Design review of a minibinder against a bacterial four helix bundle protein

The site on this bacterial four helix bundle protein posed a mixed chemical problem: a binder had to cover aromatic and aliphatic side chains while accommodating the lysines and acidic residues around them. Nonpolar groups gain from being buried, whereas charged groups need either water or a partner.

The target sequence was: MKITKFQDLEIWQLAIDLVILVYKLSNGVKFTRDFGLRDQVRRAVVSIVSNIAEGFEMNNNNDFIRFLRIAKGSTGEVKTQLIIAWRLNYISEAEFKDVLAKLDMLSLKIGKFISYLLSKRKNKEFTTR

The starting design, a minibinder of 77 residues, was: DVEELVNSLYYGGPSGSPEAQFYADALAAIVSERVLRDALSRMTSAERRRLRRLAGRDPEAQADAYLEAYSRVKAEE

Structure prediction before any mutation:
């Protein structure tokens, strides 16, 4: 495969959009005053996109899979923190359903990509270059 | 014209076989439908014909051929 930049990956683009959305939601009046939860969810959502990019830059399938698994784990962390935020009324039900749908879709796509990379465990067949 | 290629590459149709769906899912993690559609419209007639021949025959080869042609189109931006 001839993808040469992680910015060209759909999962990276979806992850960066999710970061922006979570930062916007965590700036809400009630949410922004909970410094602990705000900081935690921001770190977790940045971890998703950072691990996608870092795994890509490792330029081999086994390392990419390892970092993608970490990114997928971070989607679960963000989901839990957003459920907490919703139950505390920091975000509306409409906001929660929207961000959760995006998060679940990203998690699924990361999983599908991991499966693909497992099928291509010949390092020469998939590279970042 | 490109709708049949979008269906096979991005959605795994019309067959919907497990292999076709597997490579469609992989491709959807790499590119959006919009990006895939745009790239298909900018490919040469020869590139699109090759993708059509591979559709329903070899989903892995079709996905690989798409990504190769996509890389060329992207480099020209």
């Amino acid at each position: 495969m001839k993808i040469t930049k992680f910015q060209d990956l759909e999962i990276w683009q979806l992850a960066i959009d999710l970061v922006i959305l979570v930062y916007k939601l965590s700036n809400g009046v009630k949410f922004t005053r909970d410094f602990g939860l705000r900081d935690q969810v921001r770190r977790a959502v940045v971890s998703i996109v950072s691990n996608i990019a870092e795994g890509f830059e490792m330029n081999n399938n086994n390392d990419f899979i390892r970092f993608l698994r970490i990114a997928k784990g971070s989607t679960g962390e963000v989901k839990t923190q957003l459920i907490i935020a919703w139950r505390l009324n920091y975000i509306s039900e409409a906001e929660f359903k929207d961000v959760l749908a995006k998060l679940d879709m990203l998690s699924l796509k990361i999983g599908k990509f991991i499966s693909y990379l497992l099928s291509k465990r010949k390092n020469k067949e998939f590279t970042t270059r | 014209d490109v709708e049949e290629l979008v269906n096979s590459l991005y959605y795994g149709g019309p067959s919907g076989s497990p292999e076709a769906q597997f490579y469609a899912d992989a491709l959807a993690a790499i590119v959006s439908e919009r990006v895939l559609r745009d790239a298909l419209s900018r490919m040469t007639s020869a590139e699109r014909r090759r993708l059509r021949r591979l559709a329903g025959r070899d989903p892995e080869a079709q996905a690989d051929a798409y990504l190769e042609a996509y890389s060329r189109v992207k480099a020209e931006e």

Every structure and binding outcome described here was predicted by a computational model, and none was measured.

In the starting design, the binder's second helix lay against target residues from K109 to S119 and made backbone hydrogen bonds to target E10 and I11. Its fifth helix reached target K2, I3, D8 and K120. Each mutant was made from the running best, initially this design, and compared with it.

F22E/V31M changed a second-helix phenylalanine that rested on target S115, Y116 and S119, and a loop valine that grazed target E10. The pair was judged likely to be a large setback, and the model could no longer place the binder with confidence. Trading an aromatic ring for a carboxylate beside target Y116 was a plausible cause, although V31M may have contributed.

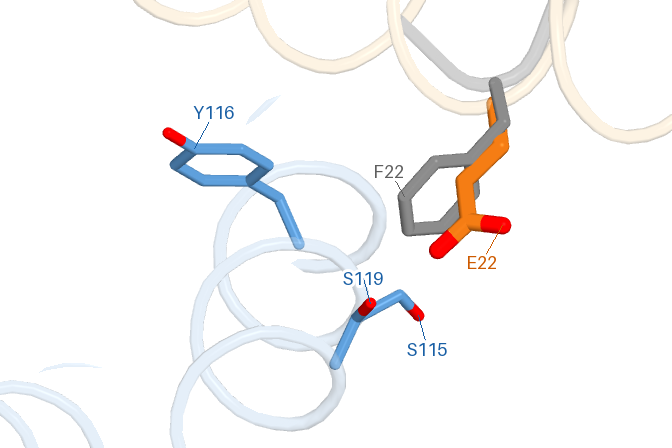
F22E is shown with target S115, Y116 and S119, with the old side chain in gray, the new one in orange and target residues in blue. Dashes in these pictures mark polar contacts in a single prediction; the discussion ignores those that don't recur across predictions.

Y10W/D64N altered a first-helix tyrosine that lightly touched target K109 and a fifth-helix aspartate that formed a salt bridge with target K120. The mutant's predicted affinity for the target decreased. Neither new residue held a steady contact. Neutralizing the aspartate probably cost a useful charge pair, but its effect was not separated from that of the tryptophan.

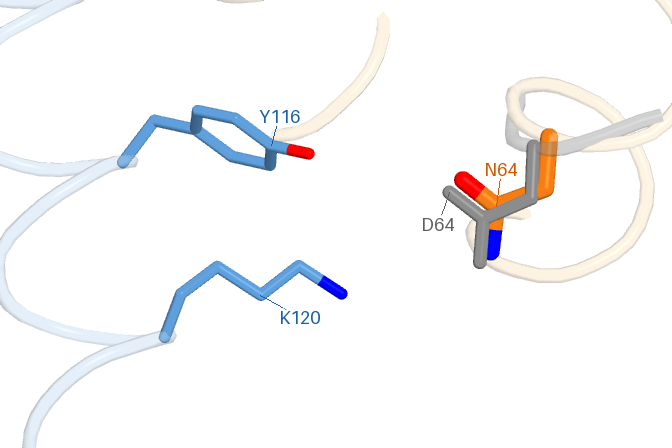
D64N is shown with target Y116 and K120.

A28E replaced a second-helix alanine whose backbone was hydrogen bonded to target K109. Following this change, the modelled complex was less stable. The glutamate kept that bond and added a salt bridge to the same lysine, so the contacts alone did not explain the loss. The new pair may not have repaid the cost of desolvating and ordering a flexible, charged side chain.

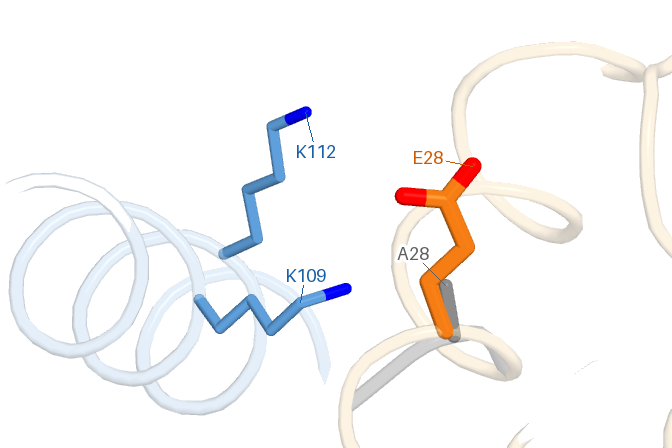
A28E is shown with target K109 and K112.

F22N/S71F removed the ring lying on target S115, Y116 and S119, along with a fifth-helix serine that sat against target K2 and hydrogen bonded to its backbone. Once both changes were made, the predicted interaction was severely undermined, and no reliable bound arrangement emerged. Asparagine offers little nonpolar surface and phenylalanine has no hydroxyl, so either could have been responsible.

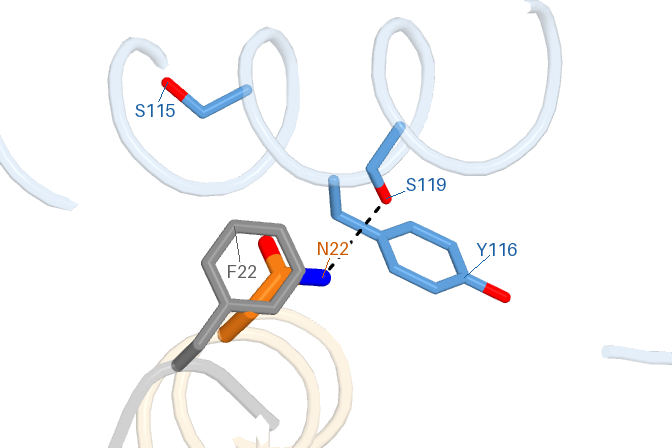
F22N is shown with target S115, Y116 and S119.

E68K/K74V changed two fifth-helix residues, a glutamate that brushed target K2 and a lysine salt-bridged to target D8. The prediction marked this as a likely major setback. Neither replacement kept a steady contact. Valine gave up the salt bridge, and the new lysine may also have been repelled by target K2.

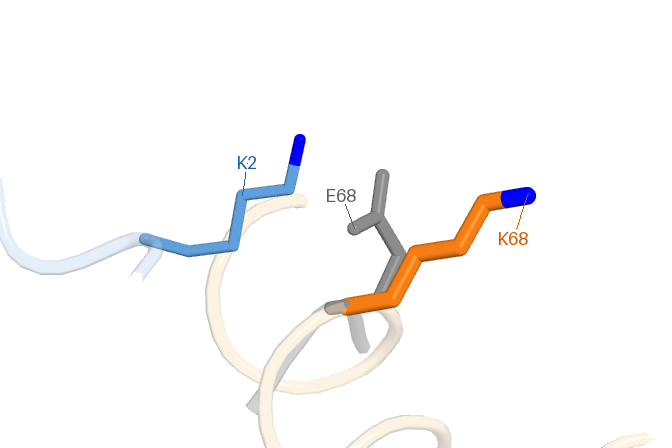
E68K is shown with target K2.

A26Q/E68N replaced a second-helix alanine tucked against target Y116 and the glutamate near target K2. The mutant's computed affinity fell sharply, and its position on the target became uncertain. Glutamine may have been too large for the alanine's space, though the loss of the acid could also have mattered.

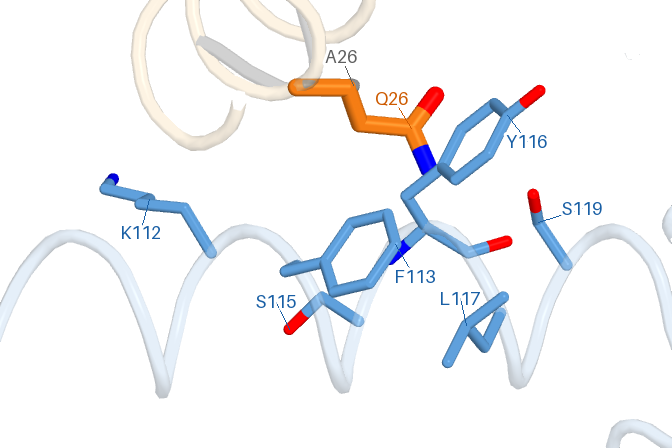
A26Q, laid onto the earlier design's pose, is shown with nearby target residues including K112, F113 and Y116.

E68W changed only the glutamate, with its glancing contact to target K2. Following the change, the complex was predicted to be less stable. The tryptophan did lie against target K2, which suggested that added contact there was worth less than a negative charge near the lysine.

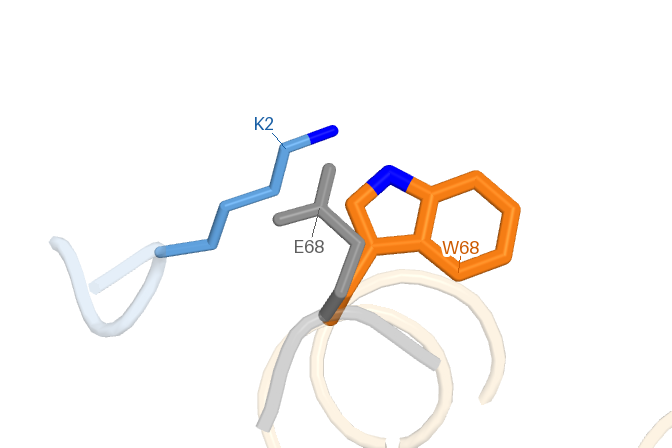
E68W is shown with target K2.

L67M exchanged a fifth-helix leucine that scarcely reached target K2. Once it was made, the modelled interaction was undermined. The methionine settled against target M1, while binder Y70 lost its contact with target I3. The mutant appeared to have traded useful hydrophobic packing for a poorer contact at the end of the target chain.

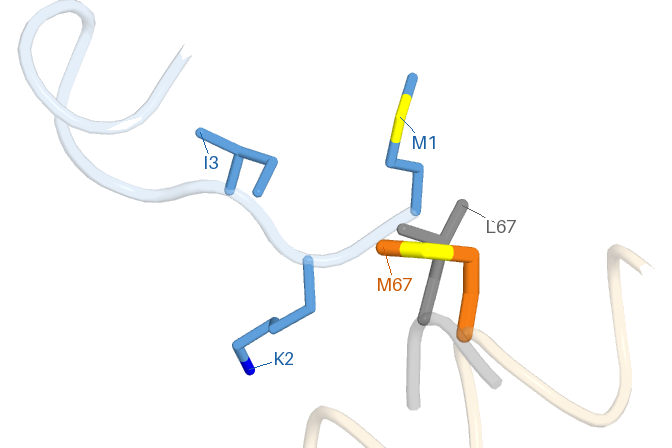
L67M is shown with target M1, K2 and I3.

S71R replaced the serine bonded to the backbone of target K2. By the model's estimate, it was likely a large setback. Arginine still leaned on target K2, but the hydrogen bond was gone. The position seemed to need a short polar group that could approach the target backbone closely.

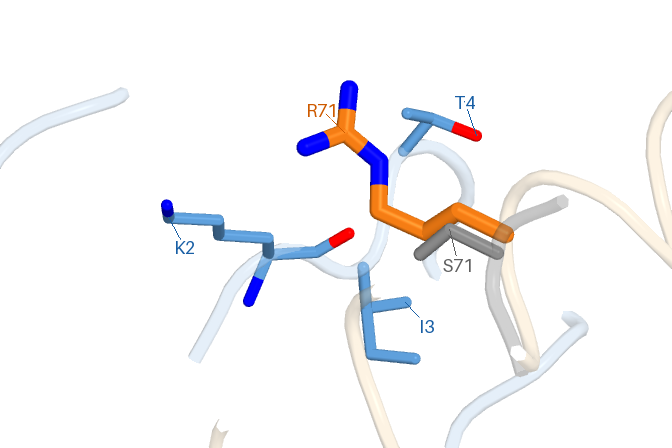
S71R is shown with target K2, I3 and T4.

Y23L/S71M changed a second-helix tyrosine resting on target Y116, together with the same serine at target K2. Predicted affinity decreased greatly, and the model found no convincing way to dock the mutant. Losing the serine hydroxyl again fitted the result, so the cost of removing the tyrosine ring remained unknown.

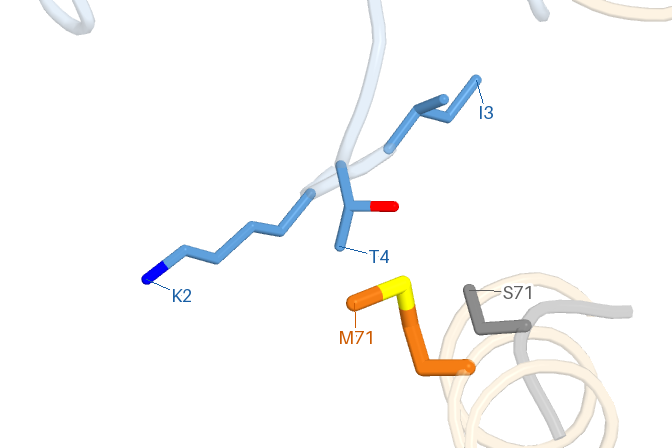
S71M is shown with target K2, I3 and T4.

E68Y put a tyrosine in place of the glutamate bordering target K2. Following it, the computed complex was far less stable, with no dependable binding geometry. Every replacement tried at this position had removed the negative charge, which hinted at an electrostatic role, though that did not explain why tyrosine fared worse than tryptophan.

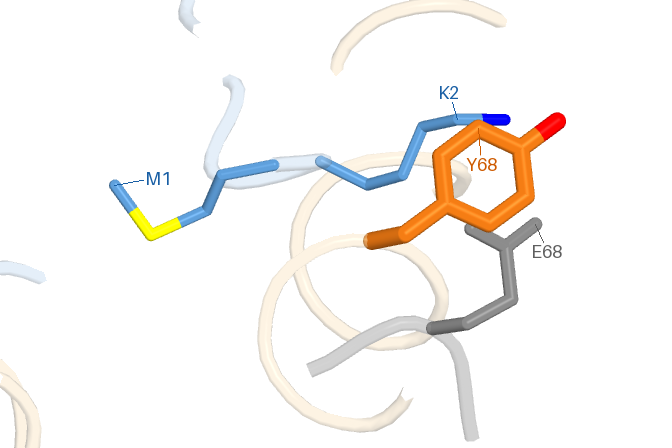
E68Y, laid onto the earlier design's pose, is shown with target M1 and K2.

V31Y/K74R altered the loop valine beside target E10 and the lysine paired with target D8. With both made, the interaction was predicted to weaken. The tyrosine gained contact with target I3 and the arginine kept the salt bridge, so the contacts offered no clear reason.

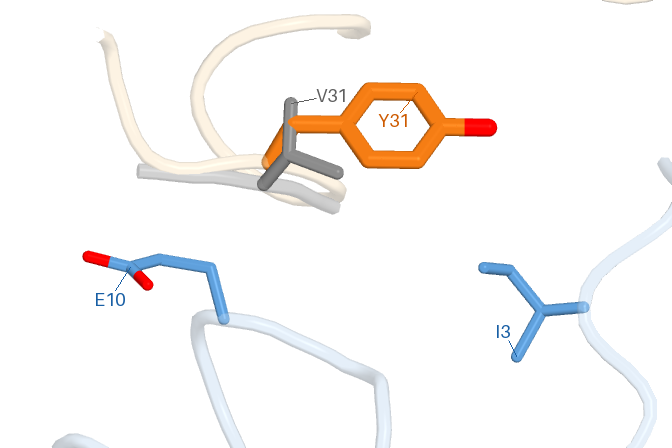
V31Y is shown with target I3 and E10.

A63S added a hydroxyl to a fifth-helix alanine that had no consistent contact with the target. It was rated a likely improvement and became the running best. The serine made no lasting contact either, so any benefit was presumably indirect.

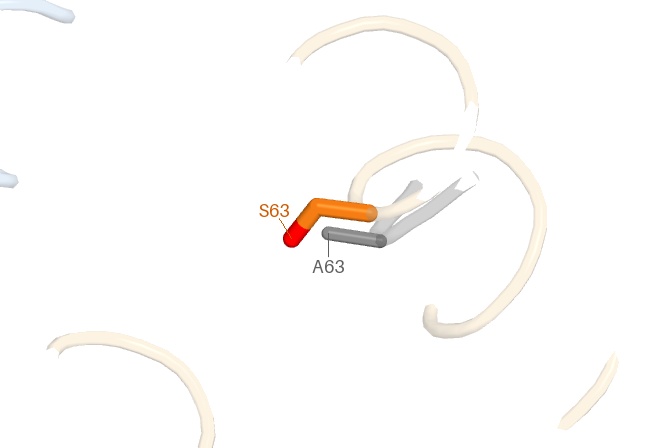
A63S is shown, with no target residue close enough to be drawn.

S32H/K74R, made with A63S in place, changed a loop serine that skimmed target E10 and the lysine bridged to target D8. The mutant's expected affinity dropped steeply, and its bound placement was unresolved. Arginine had kept the salt bridge earlier, which cast some suspicion on the bulkier histidine, but K74R was never tested alone.

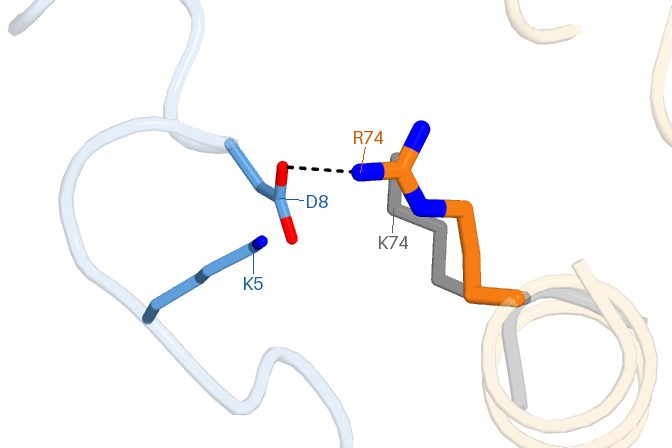
K74R is shown with target K5 and D8.

A28Y/S71K replaced the alanine whose backbone bonded to target K109 and the serine bonded to target K2. Following these changes, the modelled complex was much less stable and had no trustworthy arrangement. Loss of the serine might have been enough, and the large ring at binder position 28 may have added crowding.

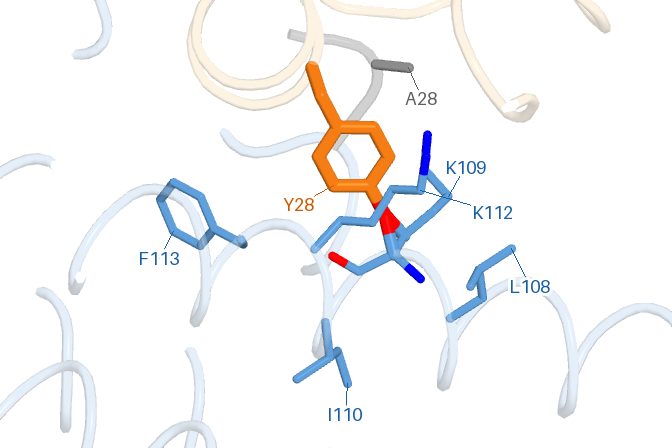
A28Y is shown with nearby target residues including K109, K112 and F113.

Y10F/S45P took the hydroxyl from the tyrosine at the edge of target K109 and replaced a fourth-helix serine that had no steady target contact. Once they were made, the predicted interaction was strengthened, and both joined A63S in the running best. Neither new residue engaged the target consistently. Proline may have stiffened the binder's backbone, or phenylalanine may have suited its internal packing, but neither was isolated.

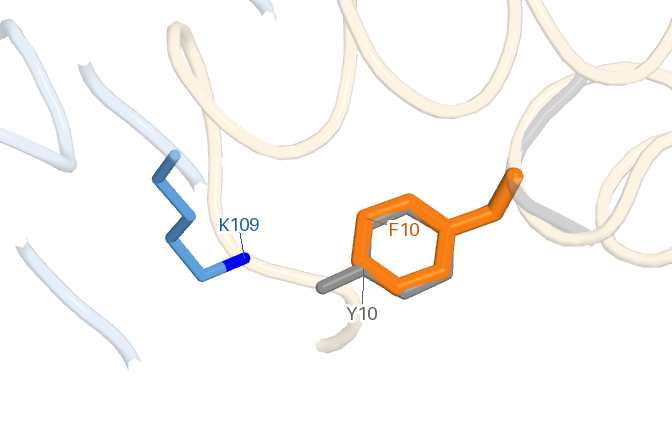
Y10F is shown with target K109.

V73I enlarged a fifth-helix valine that made no regular contact with the target. It was likely a wash in the prediction, and was not carried forward. Isoleucine also stayed out of the interface, consistent with a conservative change having little effect there.

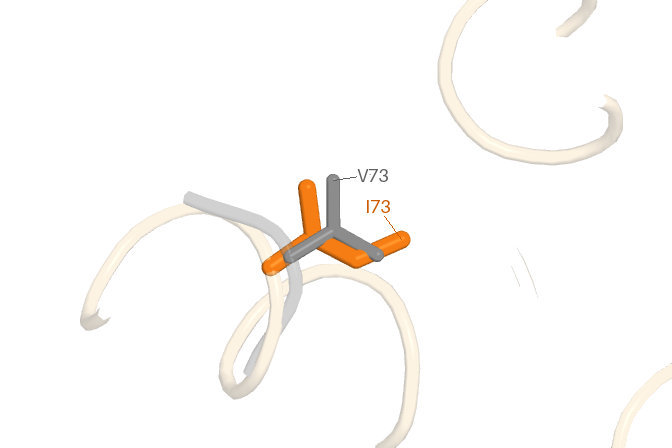
V73I is shown, with no target residue near enough to be drawn.

R50E/Y66F reversed a charge on the fourth helix and removed a hydroxyl on the fifth, at positions without stable target contacts. The mutant's predicted affinity increased, and it became the running best. The new residues likewise held no target contact. A more negative binder may have suited the lysine-rich site, or phenylalanine may have helped the binder's fold, but the credit could not be divided.

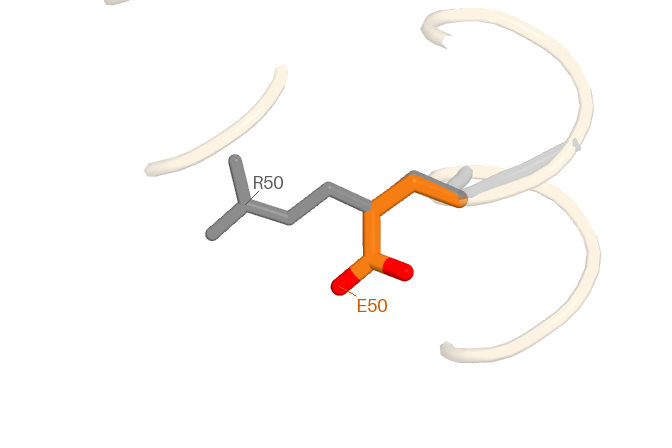
R50E is shown, with no target residue close enough to be drawn.

The best design overall carried Y10F/S45P/R50E/A63S/Y66F. It was predicted to be far better than the start, with a confidently modelled interface whose contacts had hardly changed: binder I30 no longer rested on target M1, and binder K74 now lay against target D8 as well as pairing with its charge.

Its sequence was: DVEELVNSLFYGGPSGSPEAQFYADALAAIVSERVLRDALSRMTPAERRELRRLAGRDPEAQSDAFLEAYSRVKAEE

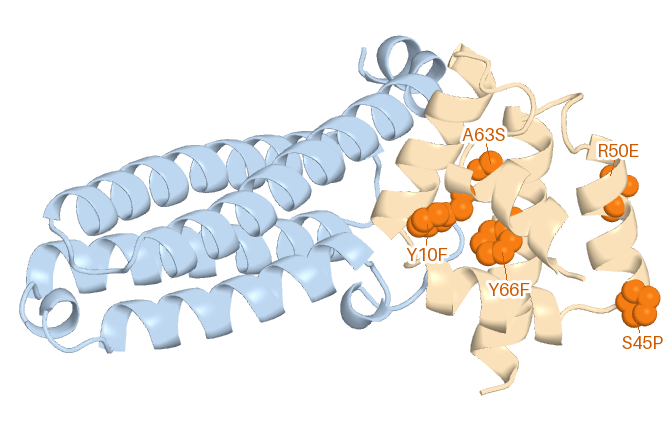
The whole final complex is shown with the target in pale blue, the binder in pale orange and the side chains that differ from the start as orange spheres.

The predictions favored a binder whose second helix presented aromatic F22 and Y23 and a small A26 to target Y116. Nonpolar binder residues A29 and I30 covered target F113 while their backbones bonded to the target's at E10 and I11, and binder I30 and Y70 covered target I3. Complementary charges surrounded this patch, with binder D25 at target K112, binder E60 and D64 at target K120, and binder K74 at target D8. These positions were either left unchanged or changed only in pairs, so their individual roles were inferred largely from the modelled structure.

Single changes gave firmer support for keeping a small hydrogen-bonding serine at binder position 71, an acid at 68, leucine at 67 and alanine at 28. The predictions disfavored long or bulky side chains at 71, mutants that stripped aromatic rings or charge pairs from the interface, and larger residues at its edge, even when these added a contact. They favored preserving the binding face and adjusting positions that touched the target little or not at all.